# Shaping an antibody against bovine interleukin-3

An aspartate in a loop of bovine interleukin-3 sits at the heart of this site, flanked by prolines and a phenylalanine, with a helical surface nearby. The binder is an antibody Fv. Every structure and binding effect here is a computed estimate, presumably reasonable, but not a measurement.

Target: APQAKGLPVVTSRTPYSMLMKEIMDDLKKITPSPEGSLNSDEKNFLTKESLLQANLKVFMTFATDTFGSDSKIMKNLKEFQPVLPTATPTEDPIFIENKNLGDFRMKLEEYLVIIRNYLKSKNIWFS

Starting antibody: VH: QLQLQESGPGLVKPSETLTLTCTVSGGSITNDYYAWVWIRQPPGKGLEWIGHINGFGITRYNPSLKSRVTVSVDTSKNQFSLKLNSVAATDTALYYCARAERGRDGYITVIWGQGTLVTVSS VL: QSALTQPASVSGSPGQSITISCTGTSSDVGLIDYVSWYQQHPGKAPELMIYKVSTRPSGVSDRFSGSKSGNTASLTISGLQAEDEADYYCSSTVNRTRLVFGGGTKLTVL

The two are predicted to dock like this:
Amino acid sequence: APQAKGLPVVTSRTPYSMLMKEIMDDLKKITPSPEGSLNSDEKNFLTKESLLQANLKVFMTFATDTFGSDSKIMKNLKEFQPVLPTATPTEDPIFIENKNLGDFRMKLEEYLVIIRNYLKSKNIWFS
Amino acid sequence: QLQLQESGPGLVKPSETLTLTCTVSGGSITNDYYAWVWIRQPPGKGLEWIGHINGFGITRYNPSLKSRVTVSVDTSKNQFSLKLNSVAATDTALYYCARAERGRDGYITVIWGQGTLVTVSS
Amino acid sequence: QSALTQPASVSGSPGQSITISCTGTSSDVGLIDYVSWYQQHPGKAPELMIYKVSTRPSGVSDRFSGSKSGNTASLTISGLQAEDEADYYCSSTVNRTRLVFGGGTKLTVL
Repeated sequence: APQAKGLPVVTSRTPYSMLMKEIMDDLKKITPSPEGSLNSDEKNFLTKESLLQANLKVFMTFATDTFGSDSKIMKNLKEFQPVLPTATPTEDPIFIENKNLGDFRMKLEEYLVIIRNYLKSKNIWFS
Repeated sequence: QLQLQESGPGLVKPSETLTLTCTVSGGSITNDYYAWVWIRQPPGKGLEWIGHINGFGITRYNPSLKSRVTVSVDTSKNQFSLKLNSVAATDTALYYCARAERGRDGYITVIWGQGTLVTVSS
Repeated sequence: QSALTQPASVSGSPGQSITISCTGTSSDVGLIDYVSWYQQHPGKAPELMIYKVSTRPSGVSDRFSGSKSGNTASLTISGLQAEDEADYYCSSTVNRTRLVFGGGTKLTVL
């Protein structure tokens, strides 16, 4: 529903905890990567606050190319866009190997934990 | 089939600004997996990377040219451009635009334009 | 002042194998792990021959191969032919951000 001007933000109709759960449920349908974990460089790219918005764009581009722009996972990812920092990135964001669903799942699962922690630290996370 | 075509002046006077444009056809310039690259080659000399811009809007420039160079994208025209200020005779070169693919540890320049010769002379 | 050093020239006879080296500076150990090789005939744009050290793109003859040892990447051309006479450039990325080219190697087929 459209948000009336001047009212406190009930930001989306869906709490962040539910958006995250829905994304995680969709990811569980993907075969896990054989590697099983991220290396230290990859974790560093995901945790940088200045890259949170750019990293989300990377996941959204992959989701669009793989599942479509109207997919549930794409729509749920997009709901995080307005609440992440708008800093201009000065370095390349996370790399996801093209067409590698396992790589996508592994990196997005870690990213979701990172943005939950970020939103909690800014007191904007709600359940 | 993706193609790249350089356009711009063949002759530029010293101290002026060189502007070149690369028109991309057969594919979109707005893909996160690519970088859009300018490379030049002075007559009889080697290849020199000038700079690039990637799908995130991040620009990188050769340190020797950084104070004079700007690379930009016009998504509405599916083009990217090079602006090189205060040119001198040493900027005479064949200028290429190119598309590079982003990999884990760097970029791989895969598709090249045909090149356009720019001469800096009075 | 390239971070990648190539010999200025190499030569070989038809049918022989030749190798062109590309050496990174000692401070850039990982630089050689992501090398590409380009062939450039006079008046033409460079053409990608090898990427990621040893991978050959579709359409490139299997006479061209790449390898590395220590801080040196190598392009090997077997069964040398007159049409292989060209300039060859190695290229890589410094700190995942800056593209660099070697100085180029002129291959003469005698």

Numbering runs sequentially along each chain, not by an antibody convention. Antibody residues carry VH or VL, and all others belong to the target. Each design is compared with the parent, the best design up to that point.

Initially, VH N54, VH R102 and VH Y107 converge on that aspartate, D92. VH F56 lies between helix and loop, while VH D32 meets K57 and T61 on the helix.

## Design 1

Do VH F56D, R60L and G103A reduce binding?

Prediction: Yes, they reduce it greatly, and the parent stays.

In the parent, VH F56 rests against K57, V58 and P93, VH R60 hydrogen-bonds to the T90 backbone, and VH G103 grazes F95. The variant has no reliable placement. Putting a charge where an aromatic ring meets largely nonpolar surface is plausibly costly, though the swaps cannot be separated.

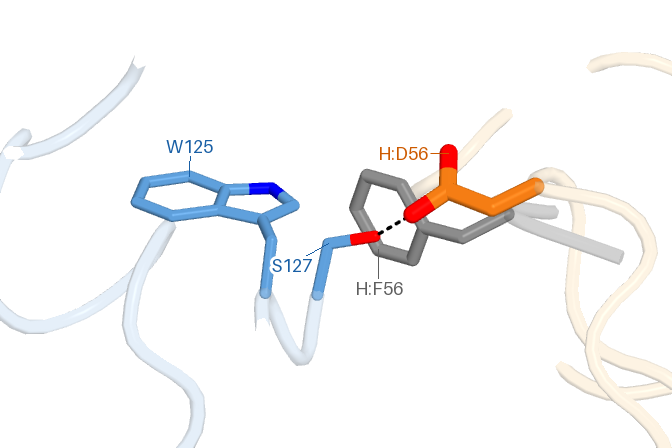
VH F56D, with the old binder laid onto the new pose, shows the old side chain in gray, the new in orange, and target W125 and S127 in blue. Here and below, any dashes link polar atoms that lie close in one sampled model; a bond that most other predictions lack is treated as absent in the text.

## Design 2

Do VH D32S, Y33G and R60T help, hurt or make no difference?

Prediction: They hurt.

VH S32 keeps the hydrogen bond to T61 but loses the salt bridge to K57. VH G33 gives up light contact with F62, D65 and I96, and VH T60 no longer reaches T90. Shorter side chains seem to cost more than is regained by VH F56 meeting A54 and VH I58 meeting D92.

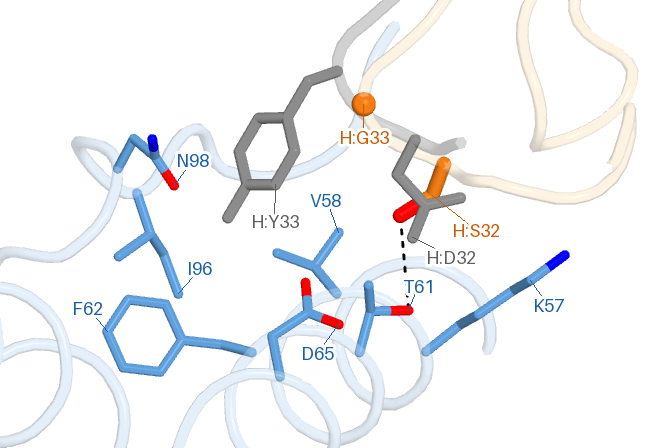
VH D32S and Y33G are shown with target residues including K57, T61, F62 and D65.

## Design 3

Does the variant with VH N54H, R60K and G103L outperform the parent?

Prediction: No, it underperforms by a wide margin.

In the parent, these positions hydrogen-bond to D92, hydrogen-bond to the T90 backbone and brush F95, respectively. The new complex is too uncertain to read. A histidine ring may fit poorly where a small amide meets D92, but the other swaps could contribute.

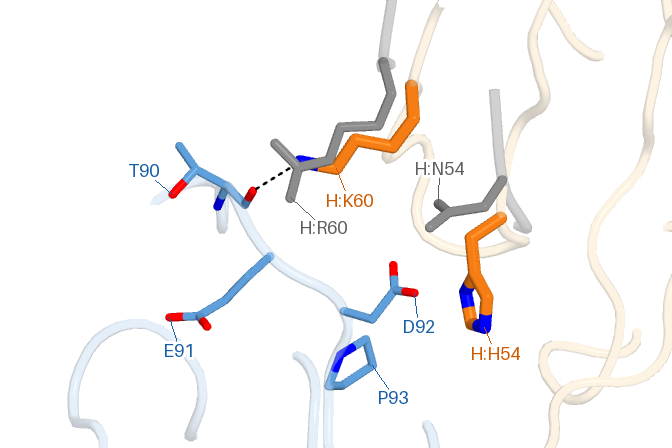
VH R60K and N54H appear with target T90, E91, D92 and P93.

## Design 4

Might VH F56S, VH R102K and VL R96D make this a weaker binder?

Prediction: Yes, a far weaker one.

No dependable binding mode emerges, and each swap is suspect. Serine removes the ring lying against K57, V58 and P93. Lysine lacks the branched guanidinium of VH R102, which engages both D92 and the P93 backbone. VL D96 puts an acid where arginine pairs with another acid, D41.

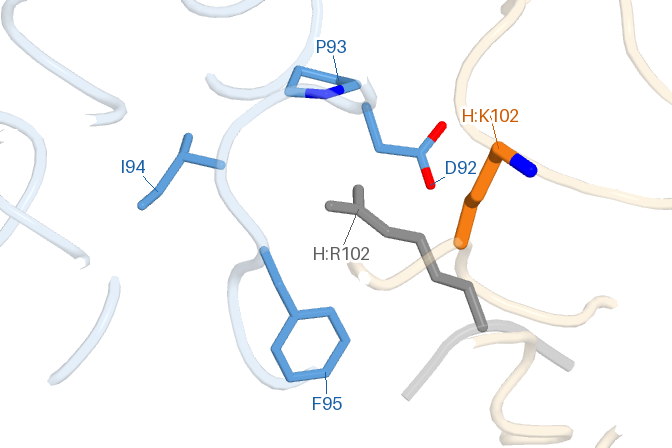
VH R102K is shown with target D92, P93, I94 and F95.

## Design 5

Good or bad for binding: VH I58V with R104K?

Prediction: Good. This becomes the parent.

The smaller VH V58 keeps contact with P89 and E91 and adds T90, while VH F56 gains A54. VH K104 still lies against F95, without the arginine's close approach to the positive K107. A closer loop fit, less repulsion, or both could explain the gain.

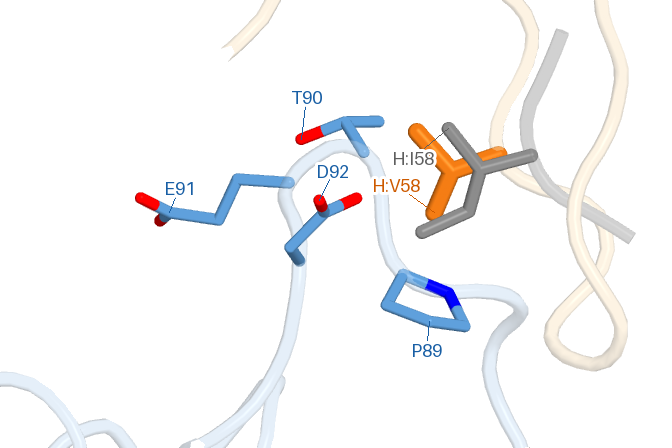
VH I58V appears with target P89, T90, E91 and D92.

## Design 6

Do VH D32Y, N54D and G103I reduce binding?

Prediction: Yes, sharply.

The parent's contacts here are with K57 and T61, with D92, and faintly with F95. The variant cannot be placed with confidence. A likely problem is VH N54D, which replaces a hydrogen-bond donor to D92 with a like charge, although its effect is not isolated.

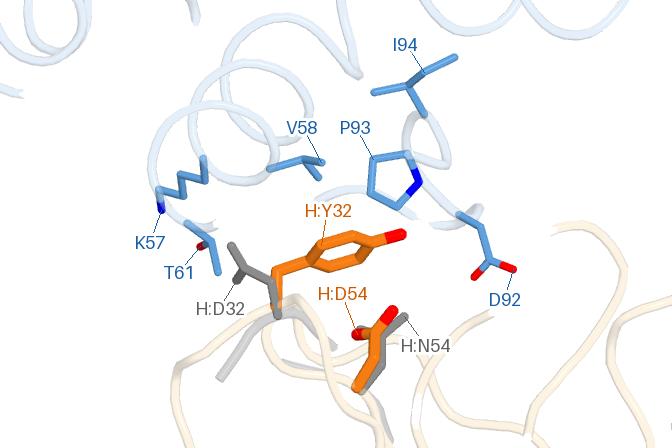
VH D32Y and N54D are shown with target residues including K57, T61 and D92.

## Design 7

How do VH D32L, VH R60Y and VL V94I rate: helpful, harmful or neutral?

Prediction: Slightly helpful, and all are carried forward.

VH L32 stays against K57 and T61 but cannot hydrogen-bond to T61 as aspartate does. VH Y60 trades the T90 bond for D92, resting against it and hydrogen-bonding to its side chain and backbone. VL 94 makes no lasting contact either way. The gain at D92 may narrowly outweigh the lost bonds.

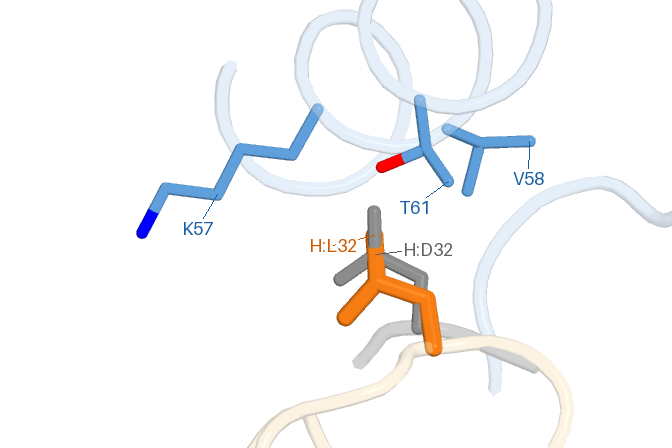
VH D32L appears with target K57, V58 and T61.

## Design 8

Is it fair to say that VH Y60N with K104V outperforms the parent?

Prediction: No, it underperforms.

VH N60 only skims D92, losing the tyrosine's hydrogen bonds and packing, probably because it is too short. VH V104 keeps the contact with F95 but drops the positive charge. The salt bridge between VL R96 and D41 also disappears.

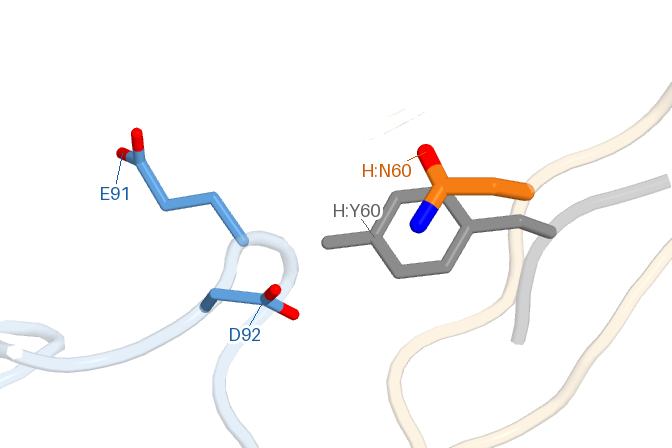
VH Y60N is shown with target E91 and D92.

## Design 9

Would VH T109P and VL N95G weaken the binder?

Prediction: No, it is about equivalent, and the parent stays.

Neither position touches the target consistently, before or after. Elsewhere, VH Y33 settles against D65 and VL R96 against D41, with no clear benefit. Proline restricts a backbone and glycine loosens it, yet this pair seems tolerated.

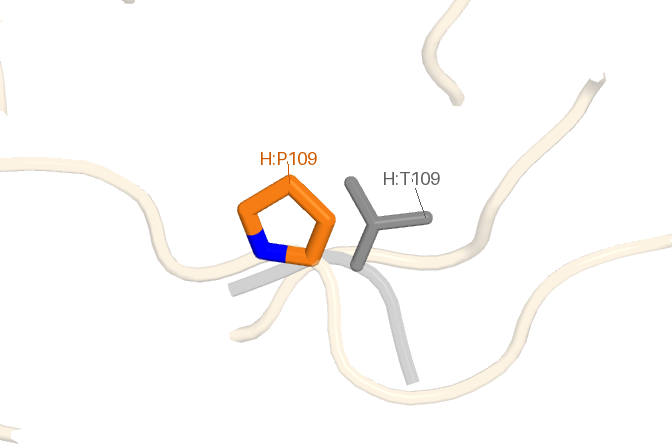
VH T109P is shown with no target residue near enough to draw.

## Design 10

Are VH L32I and D105L good or bad for binding?

Prediction: Good, by a small margin. This is the new parent.

VH I32 keeps T61 and shifts from K57 to V58, a nonpolar partner that may suit its branching. VH 105 has no persistent contact as either residue, so any effect of removing that charge is presumably indirect.

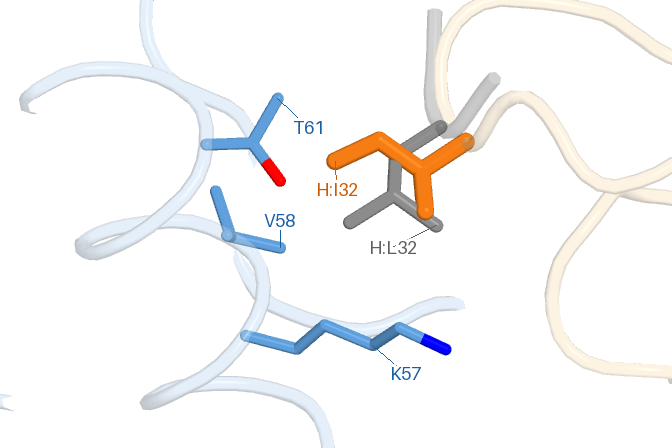
VH L32I appears with target K57, V58 and T61.

## Design 11

Does binding fall with VH R102Y and K104Y?

Prediction: Yes, steeply.

In the parent, VH R102 forms a salt bridge with D92, hydrogen-bonds to the P93 backbone and joins VH K104 against F95. The variant yields no trustworthy arrangement. Tyrosine cannot supply the charge that complements D92, a plausible cause, though the added rings may also crowd the loop.

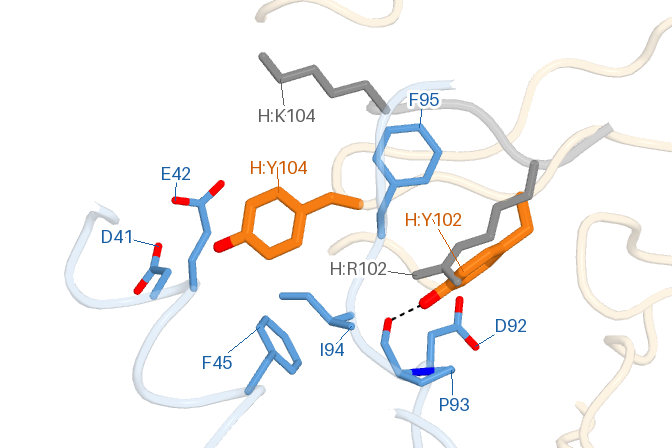
VH R102Y and K104Y are shown with target residues including E42, D92, P93 and F95.

## Design 12

Does VH I32L with K104W help, hurt or leave binding alone?

Prediction: It hurts.

VH L32 now leans on K57 instead of V58 and T61. VH W104 keeps F95 and adds E42, so an extra contact need not mean a better design. Poorer helix packing may be responsible, as may exchanging a positive side chain for a bulky neutral one near an acid.

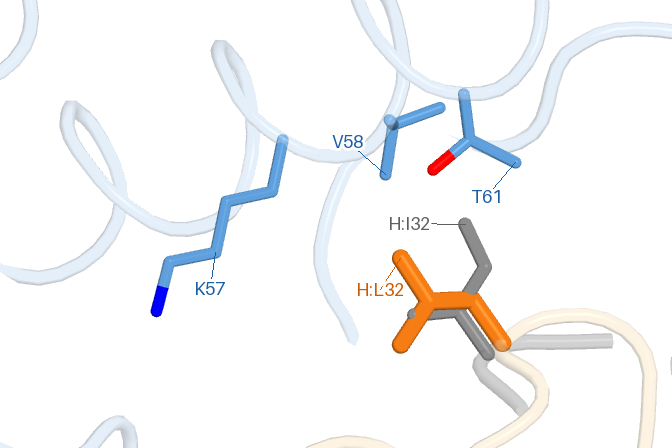
VH I32L appears with target K57, V58 and T61.

## Design 13

Is it true that VH N54Q with G103V beats the parent?

Prediction: No, it falls behind.

VH Q54 loses the hydrogen bond to D92 and merely brushes D92 and P93. VH V103, like glycine, hardly meets F95. Meanwhile, VH Y33 loses its T61 packing and D65 hydrogen bond and gains N98. Glutamine keeps the amide, so its extra length may be what spoils the bond to D92.

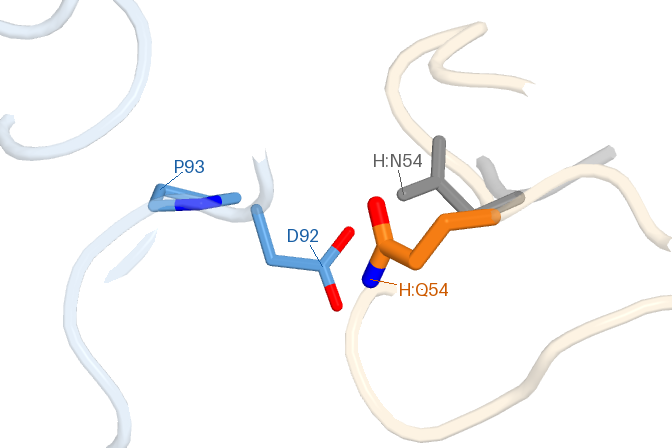
VH N54Q is shown with target D92 and P93.

## Design 14

Could VH Y33I and K104Q make the binder weaker?

Prediction: Yes, it is weaker.

VH Y33 lies against T61 and D65 and hydrogen-bonds to D65, whereas isoleucine holds none of these contacts. VH Q104 retains F95 and adds a hydrogen bond to E42, and VL R96 gains packing with D41. These additions apparently fail to offset the lost helix contacts or the lost charge.

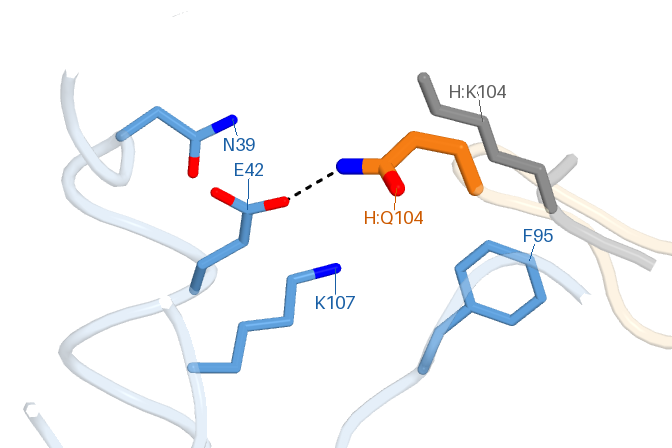
VH K104Q appears with target N39, E42, F95 and K107.

## Design 15

Good or bad for binding: VH Y33R, VH T59I and VL L99I?

Prediction: Good. All pass into the new parent.

VH R33 replaces the tyrosine's packing and hydrogen bond with a salt bridge to D65. VH 59 and VL 99 have no stable target contact before or after, and VH R102 loses packing against D92 and F95. The new charge pair is the most direct explanation, although it is not tested alone.

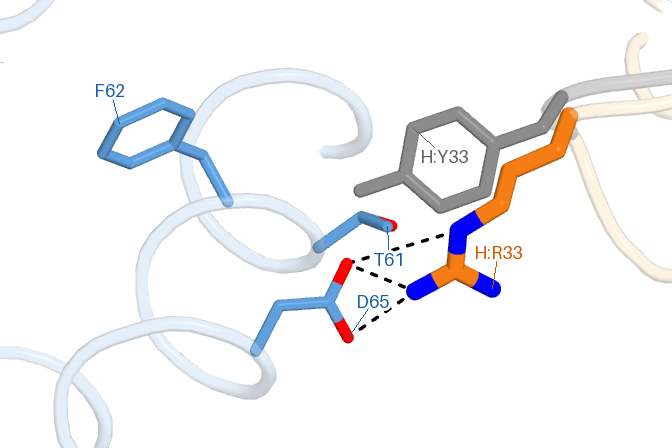
VH Y33R is shown with target T61, F62 and D65.

## Design 16

Do VH I29V, I59T and G103Y reduce binding?

Prediction: No, binding roughly holds. The parent is kept.

VH 29 and VH 59 remain without steady contacts, and VH Y103 only grazes F95, as glycine does. VH R102 regains F95 but loses its P93 packing and a hydrogen bond to the I94 backbone. Since a large ring is tolerated, bulk at VH 103 alone seems unlikely to explain the earlier losses.

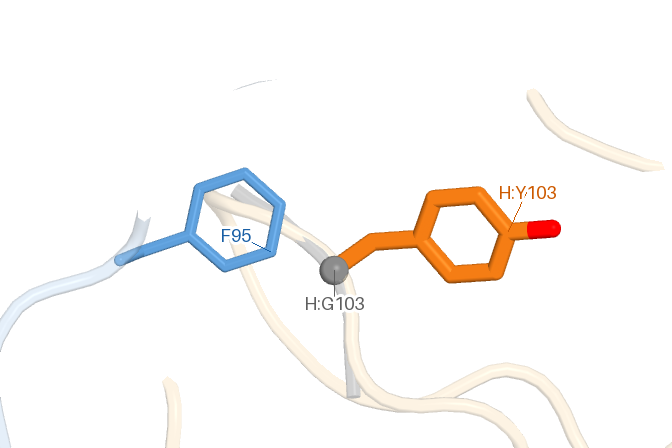
VH G103Y appears with target F95.

## Design 17

Are VH I32D and G57S helpful, harmful or neutral?

Prediction: About neutral, so the parent stays.

VH D32 gives up packing with K57 and V58 but keeps T61 and hydrogen-bonds to it. VH 57 skims T88 either way, and VH K104 gains a salt bridge with E97. Polar gains may balance the lost packing.

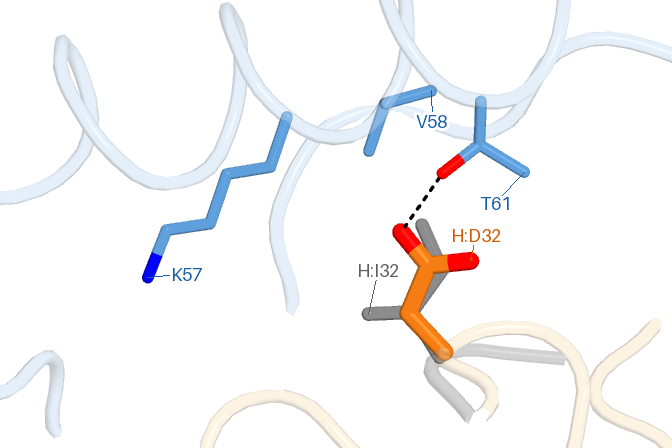
VH I32D is shown with target K57, V58 and T61.

## Design 18

Does the variant with VL I94Y and T97S outperform the parent?

Prediction: Yes, it does, and both swaps are kept.

Neither position makes a sustained target contact before or after, so the contacts do not explain the gain. Both lie near VL R96 in CDR-L3, and an effect on that loop's shape is only a guess.

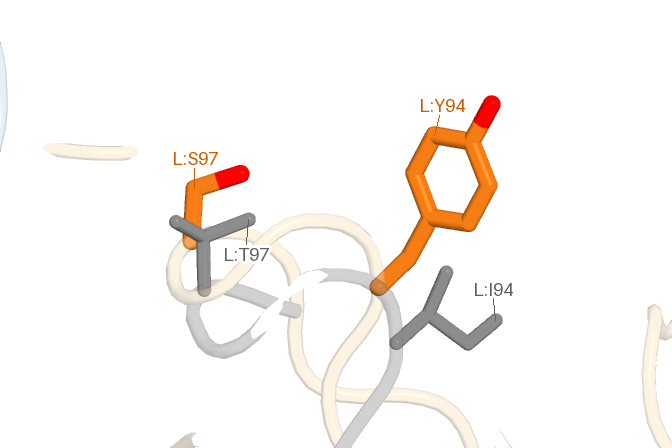
VL I94Y and T97S are shown with no target residue near enough to draw.

## The resulting antibody

Design 18 is the best overall and is predicted to bind far better than the start. It carries VH D32I, Y33R, I58V, T59I, R60Y, R104K and D105L, with VL V94Y, T97S and L99I.

Final antibody: VH: QLQLQESGPGLVKPSETLTLTCTVSGGSITNIRYAWVWIRQPPGKGLEWIGHINGFGVIYYNPSLKSRVTVSVDTSKNQFSLKLNSVAATDTALYYCARAERGKLGYITVIWGQGTLVTVSS VL: QSALTQPASVSGSPGQSITISCTGTSSDVGLIDYVSWYQQHPGKAPELMIYKVSTRPSGVSDRFSGSKSGNTASLTISGLQAEDEADYYCSSTYNRSRIVFGGGTKLTVL

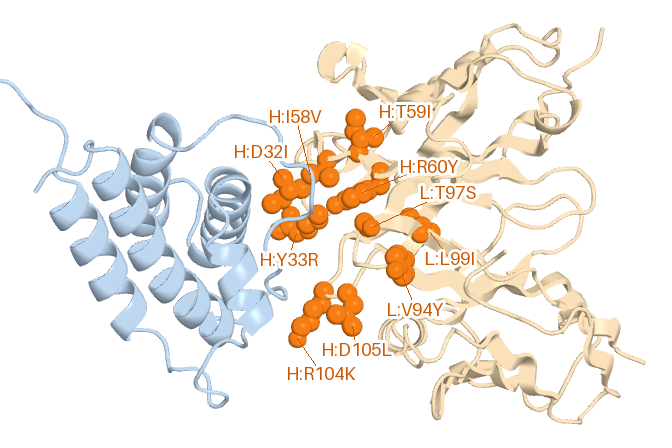
The whole final complex shows the target in pale blue, the binder in pale orange, and side chains that differ from the start as orange spheres.

## What this target wants

The predictions favor surrounding D92 with hydrogen-bond donors and positive charge. In the confidently modelled final interface, VH R102 supplies the salt bridge and bonds to the backbone of P93 and I94. The short amide of VH N54 and the tyrosines VH Y60 and VH Y107 hydrogen-bond to D92, while VL R96 reaches its backbone and rests on F45.

Around this center, they favor an aromatic ring at VH 56 against A54, V58 and P93, a compact valine at VH 58 along P89 to E91, and lysine at VH 104 against F95. On the helix, arginine at VH 33 complements D65. Isoleucine at VH 32 suits V58 and T61, though a design with aspartate there fares similarly.

The predictions argue against replacing VH N54, VH F56 or VH R102, shortening VH 33 or VH 60, placing an acid beside D92, or removing the charge at VH 104. Because the swaps come in groups, each of these preferences remains an inference.